Design review of a minibinder against the copper chaperone PCu(A)C

The starting design was a 63-residue minibinder with three helices, modelled with its second helix lying across strands and loops of the target, the copper chaperone PCu(A)C from Alphaproteobacteria. Every structure and every effect on binding described here was predicted by computation, not measured.

Target sequence: MNKVQLAAGLLGFSALTLSGCGESAPTEEVAPEAVPGLSVTDGRMVLAAVEGNPAAVYFNLAYDGDRGLALNRVAVEGAEDATFHQYGEMDFQVEMMEMSPSPLKKGTKLEFKPGSQHVMATGVSPDLKPGGTTEVTLIVSGGDKLSFPVEILAAGDAR

Starting binder sequence: MLTQAAKALIKYVEENGLEDKIDEIDPPELPWIAKKYSPEYFKGYTIEDLREELREVKKYFEQ

Predicted complex (target, then binder):
Amino acid sequence: MNKVQLAAGLLGFSALTLSGCGESAPTEEVAPEAVPGLSVTDGRMVLAAVEGNPAAVYFNLAYDGDRGLALNRVAVEGAEDATFHQYGEMDFQVEMMEMSPSPLKKGTKLEFKPGSQHVMATGVSPDLKPGGTTEVTLIVSGGDKLSFPVEILAAGDAR
Amino acid sequence: MLTQAAKALIKYVEENGLEDKIDEIDPPELPWIAKKYSPEYFKGYTIEDLREELREVKKYFEQ
Repeated sequence: MNKVQLAAGLLGFSALTLSGCGESAPTEEVAPEAVPGLSVTDGRMVLAAVEGNPAAVYFNLAYDGDRGLALNRVAVEGAEDATFHQYGEMDFQVEMMEMSPSPLKKGTKLEFKPGSQHVMATGVSPDLKPGGTTEVTLIVSGGDKLSFPVEILAAGDAR
Repeated sequence: MLTQAAKALIKYVEENGLEDKIDEIDPPELPWIAKKYSPEYFKGYTIEDLREELREVKKYFEQ
């Protein structure tokens, strides 16, 4: 009673896999959302007038999720560091202040705009040029991430 | 008569060749310059005060 148990190579499938080009007609492409309920619009990055000085990232953020979150950190592709900053409400001062994490609850809307809260990007690569794009990543409480593209603008083109 | 703040910004503009690009100096770059370059002349300034000084600097180079 000898065994001739040969798990034959199951390689006969490869010829038919070439017909797997069915991705040509996605009716609705669901981008992976890293943070349900969180959305960003109008993302743009404004380069500094002097190469090597800080750039600014601006955008509008809306959150309609059920979890209470906090907006903790930010990263910018092509910058060595990125942080959330604001000016004081009572008296604007020369120094910018790094923000504490912003709470996100259902119905939260945050506007990051010139002269107000914003992302400050430092160590900006000279490869980031006006007319190009880069990627910004928001990190919320729990470590979940949302990435979005931003258009790169020359100094003075912001709004 | 130019303020000390305006004189410091004029020097910065000249050192960086920005005489015809003054409108391109935006937040956060402007307050960062003020803090790092000559912080003593900008004590108590708001962002709007910085923008006003930059307008005076622009007039200086346009005359």

On the binder's second helix, Pro28 sat against target Ala56, Met96 and His118, Pro31 against target Tyr87 and Met96, and Trp32 against target Asn53 and Pro54. Binder Glu29 hydrogen-bonded to target Asn53 and to the backbone of Ala49 and Val50. Binder Tyr12, Asn16 and Leu18 reached the same target loop, while binder Tyr45 and Leu50 met another loop at target Val94. This design was the first baseline, the best design so far, from which each mutant was made and against which it was judged.

The first mutant combined N16G and L50I and was predicted to be damaging. Binder Asn16, in the first helix, had rested on target Val50, and binder Leu50, in the third, on target Val94. The mutant could not be placed reliably on the target, and neither mutation could be blamed alone.

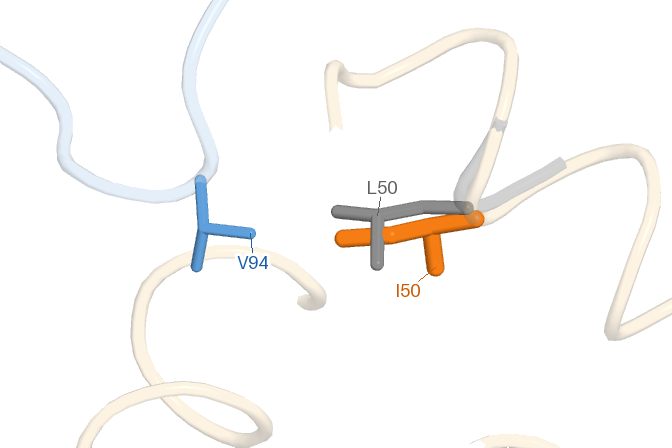
L50I laid onto the earlier design's pose near target Val94, with the old side chain gray, the new one orange and the target blue. Only one of the repeated predictions is pictured each time, with dashes for its possible hydrogen bonds; the discussion ignores those that don't recur across predictions.

N16S alone was predicted to be tolerated, with binding about unchanged. The shorter serine only grazed target Val50, which suggested that the asparagine's fuller contact contributed little. The baseline kept Asn16.

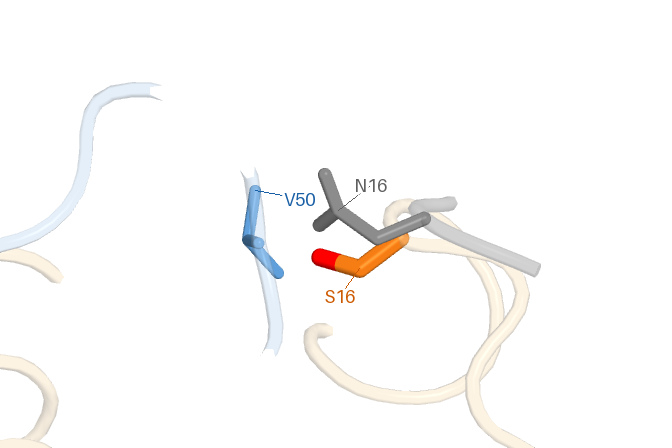
N16S beside target Val50.

With P28I, computed binding went down. The proline in the second helix had fitted against target Ala56, Met96 and His118, and no dependable binding arrangement emerged with isoleucine. A larger, branched side chain may have been too bulky so close to the target's strands.

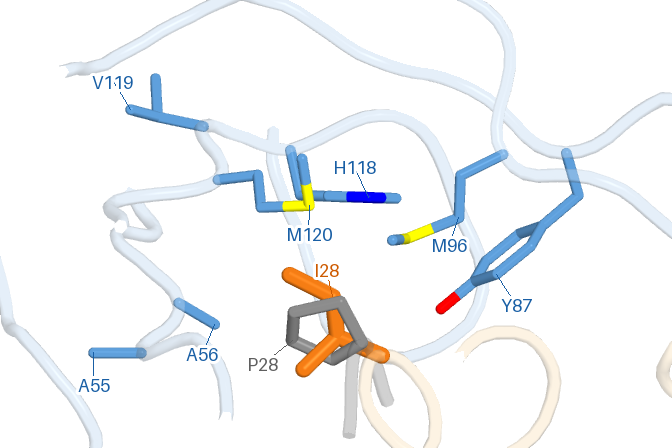
P28I among target Ala56, Tyr87, Met96, His118 and Met120.

P31G gave a predicted gain and entered the baseline. The proline had leaned on target Tyr87 and Met96, whereas glycine only brushed Val94 and Met96. Binder Pro28 also lost its contact with target Met96, but binder Glu24 gained a backbone-to-backbone hydrogen bond with target Gly156. Removing a rigid ring from the second helix may have let the binder settle more comfortably.

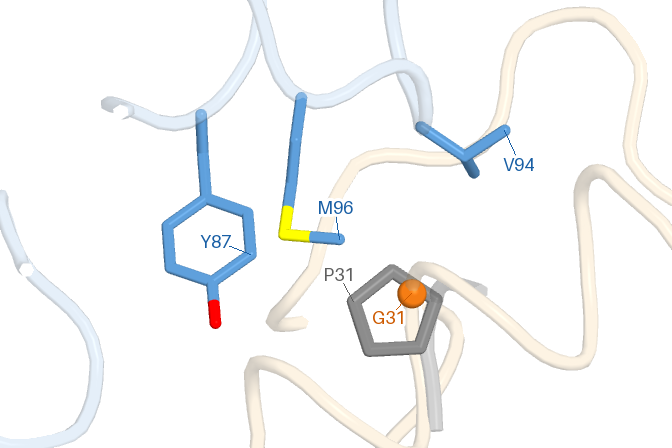
P31G with target Tyr87, Val94 and Met96.

Predicted affinity was lower with L18F. In the loop after the first helix, phenylalanine lay against target Val50 as leucine had, but binder Asn16 lost its contact with that valine and binder Glu24 its hydrogen bond to target Gly156. The larger ring may have nudged the binder out of position.

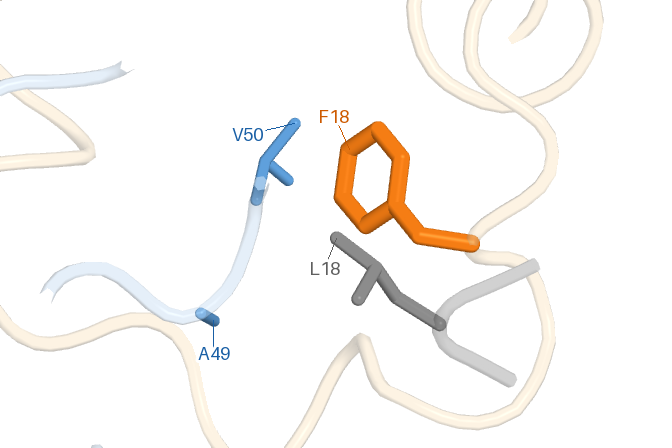
L18F next to target Ala49 and Val50.

D26V brought a large predicted loss. Binder Asp26, in the loop before the second helix, had made only a glancing contact with target Ala158, and the mutant's placement was uncertain. That contact did not explain so large an effect. Aspartate often stabilizes the start of a helix, a job that valine may have failed to do.

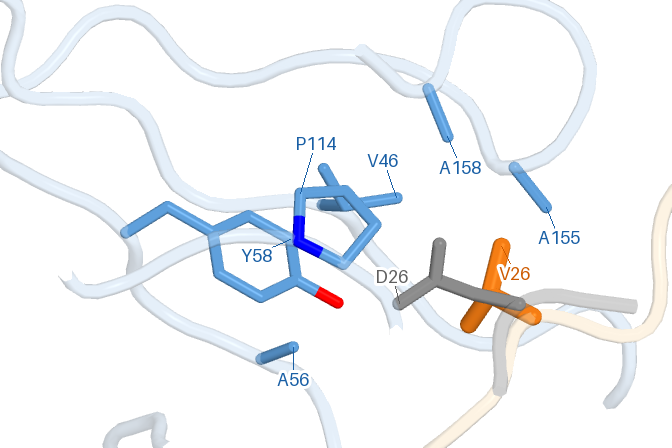
D26V with target Val46, Tyr58, Ala158 and nearby residues.

I47Y was predicted to be damaging. Binder Ile47, in the third helix, had rested against target Tyr87, and the tyrosine mutant had no trustworthy bound position. The site may have suited a compact aliphatic group better than a long aromatic one.

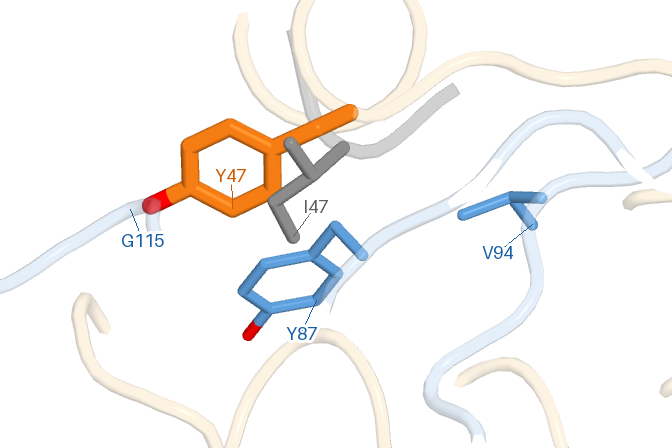
I47Y near target Tyr87, Val94 and Gly115.

Computed binding went up with E24A, which was carried forward. Glutamate at this binder loop position had touched target Ala155 and Gly156 and shared a backbone hydrogen bond with the latter, while alanine kept only the Ala155 contact. The contacts did not explain the gain, though shedding a flexible, charged side chain with no charged partner on the target may have helped.

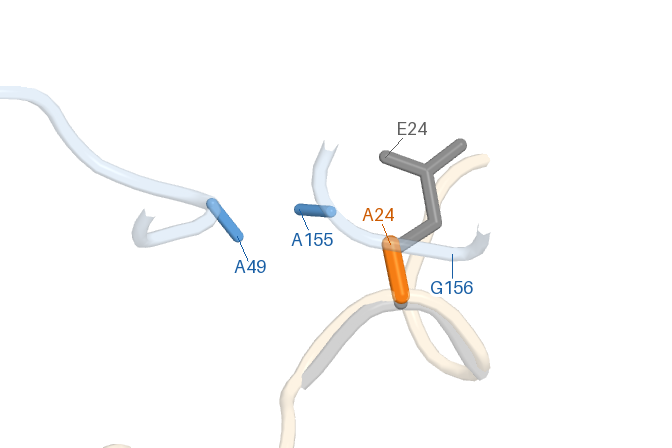
E24A with target Ala49, Ala155 and Gly156.

The pair G44V and Y45D produced a predicted loss. In the loop before the binder's third helix, Gly44 and Tyr45 had formed backbone hydrogen bonds with target Phe92 and Val94, respectively. Binder Val44 now lay against target Val94 and took over its backbone bond, binder Asp45 only skimmed target Glu89 and Val94, and binder Leu50 lost its contact with that valine. The loop pairing appeared to have slipped, and either mutation could have been responsible.

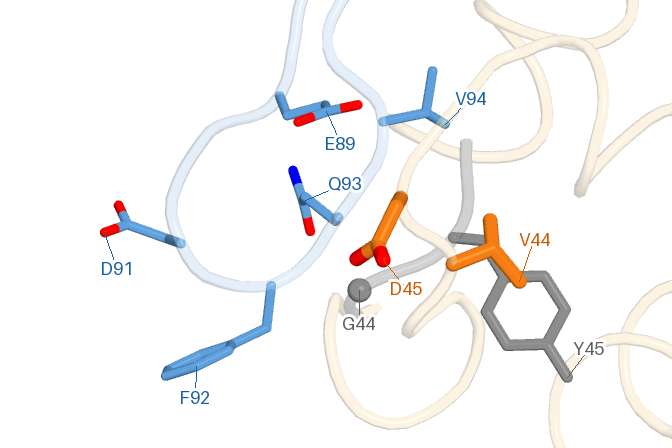
G44V and Y45D alongside target Glu89, Asp91, Phe92, Gln93 and Val94.

P28A was predicted to be strongly advantageous and joined P31G and E24A in the baseline. Proline had contacted target Ala56 and His118. Alanine kept the His118 contact, and its backbone formed a hydrogen bond to target Tyr87. Unlike proline, alanine has a backbone NH to donate, but so does isoleucine, which had lowered computed binding in the starting design. Small size therefore probably mattered too, allowing the backbone to approach the target.

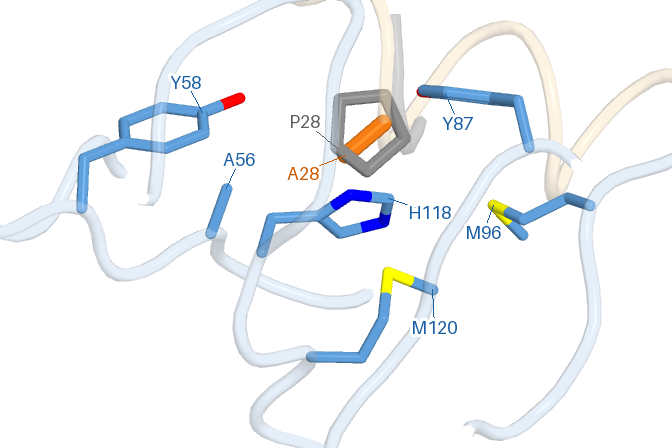
P28A among target Ala56, Tyr58, Tyr87, Met96, His118 and Met120.

With E29M and R51V together, predicted affinity was far lower. Methionine touched target Asn53 and Pro54 but could not reproduce the hydrogen bonds from binder Glu29 to target Asn53 and the backbone of Ala49 and Val50. Binder Arg51, in the third helix, had only grazed target Pro114 and Gly115, and valine made no lasting contact. The missing hydrogen bonds seemed the likelier cause, although this mutant did not separate the two changes.

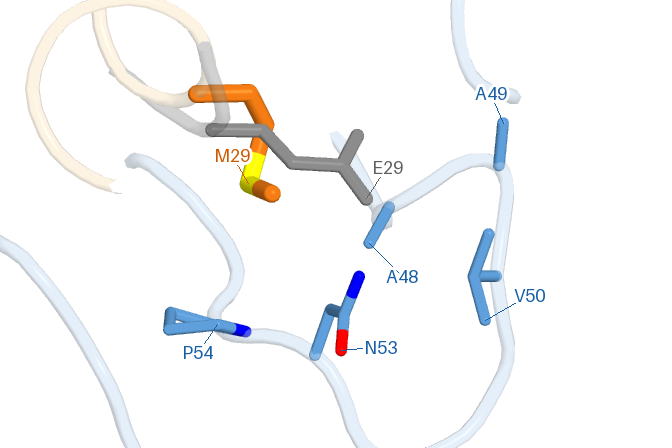
E29M beside target Ala48, Ala49, Val50, Asn53 and Pro54.

E29Y on its own sent computed binding sharply down, and no reliable complex was obtained. A carboxylate can accept several hydrogen bonds at once from a loop's backbone and side-chain amides. Neither tyrosine nor methionine can match that, which supported the view that binder Glu29 was an anchor.

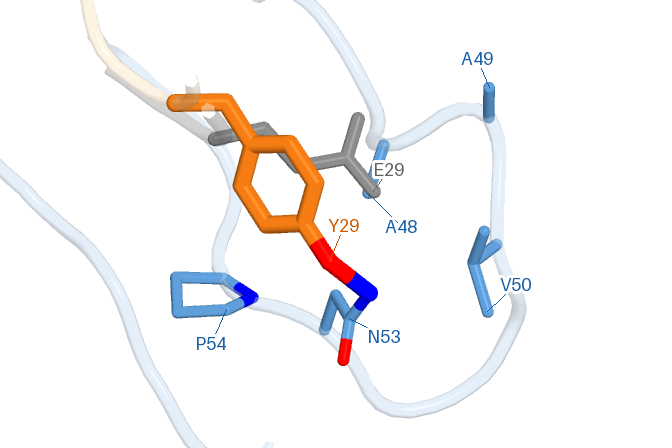
E29Y with target Ala48, Ala49, Val50, Asn53 and Pro54.

Y12S was predicted to be severely damaging. Binder Tyr12 had reached from the first helix to hydrogen-bond with target Asn53, whereas serine made no consistent contact. A salt bridge that the baseline had by then formed between binder Lys35 and target Glu95 also disappeared. Serine retained a hydroxyl group but presumably lacked the length to deliver it.

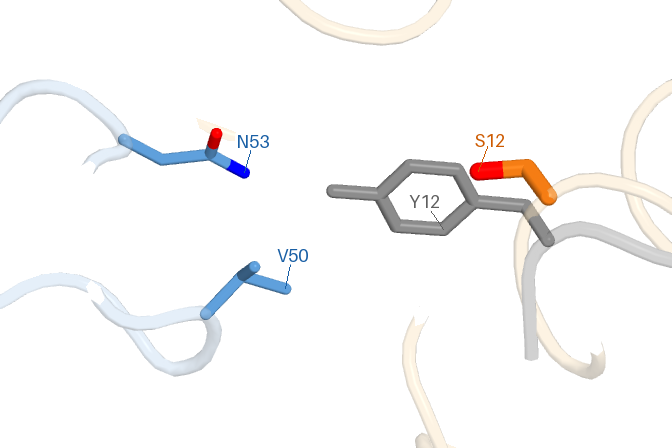
Y12S near target Val50 and Asn53.

Combining Y12H with D26W led to a large predicted loss. In the baseline, binder Tyr12 bonded to target Asn53, and binder Asp26 now lay against target Val46 and Tyr58, with a hydrogen bond to the latter. The mutant's position on the target was unresolved. Histidine may have been too short or tryptophan too large, but their effects could not be told apart.

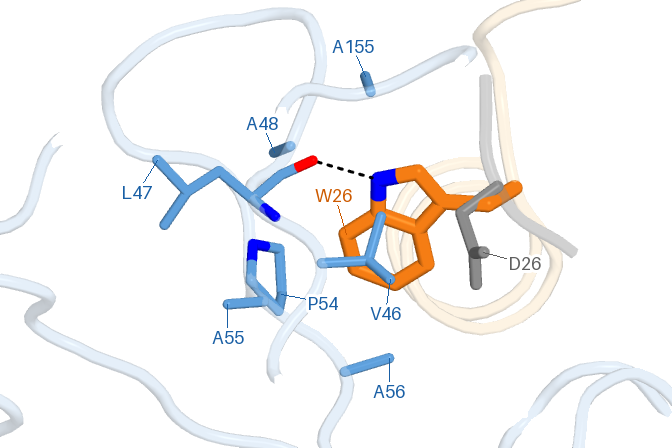
D26W with target Val46, Ala48, Pro54, Ala56, Ala155 and neighbouring residues.

I47Y, tried on the baseline that now carried E24A and P28A, again lowered predicted affinity. This time the complex could be interpreted: tyrosine kept the isoleucine's contact with target Tyr87 and added one with Gly115. However, target Tyr87 switched its hydrogen bond from the backbone of binder Ala28 to that of Gly31, and binder Lys35 lost its salt bridge to target Glu95. The extra contact apparently came at the expense of a better arrangement.

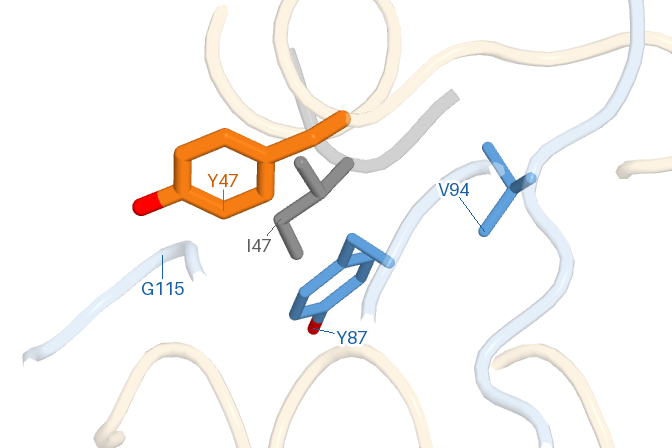
I47Y with target Tyr87, Val94 and Gly115.

The double mutant I22V and A34S gave a predicted gain and became the baseline. Neither isoleucine nor valine at binder loop position 22 held a contact with the target. In the second helix, serine lightly touched target Val94 where alanine had made no regular contact, and binder Leu18 lost its contact with target Val50. These changes did not account for the gain, and neither mutation could be credited alone.

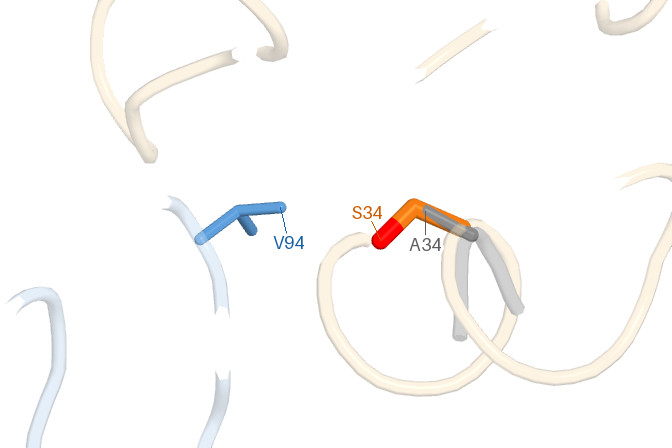
A34S beside target Val94.

That mutant was the best design overall. It carried I22V, E24A, P28A, P31G and A34S, its predicted affinity was far higher than that of the starting design, and its interface was modelled with confidence.

Final binder sequence: MLTQAAKALIKYVEENGLEDKVDAIDPAELGWISKKYSPEYFKGYTIEDLREELREVKKYFEQ

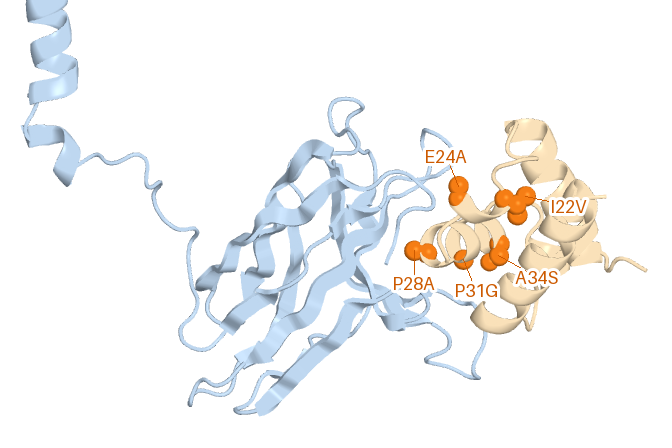
The whole final complex, with the target pale blue, the binder pale orange and the side chains that differ from the start as orange spheres.

Taken together, the predictions favored a binder that offered well-placed polar groups to the target loop from Ala48 to Pro54. That meant a glutamate at binder position 29 for the loop's backbone and Asn53, and a tyrosine at position 12, long enough to reach the same asparagine. Binder Trp32 covered target Asn53, Pro54 and Met120, though it was never varied. At the target's strands, the predictions favored aspartate at binder position 26, bonded to target Tyr58, and small residues at binder positions 28 and 31, with the backbone of Pro27 and Ala28 bonding to target Tyr87. Alanine was preferred to glutamate at binder position 24, next to target Ala155.

On the other side of the interface, the favored design kept binder Ile47 against target Tyr87, and both binder Leu50 and the backbone of Tyr45 against target Val94, although those two positions were changed only in double mutants. The predictions argued against aromatic bulk at binder positions 18 and 47, branched hydrophobic residues at 26 and 28, replacing Gly44 and Tyr45 together, and giving up the hydrogen bonds of Tyr12 or Glu29.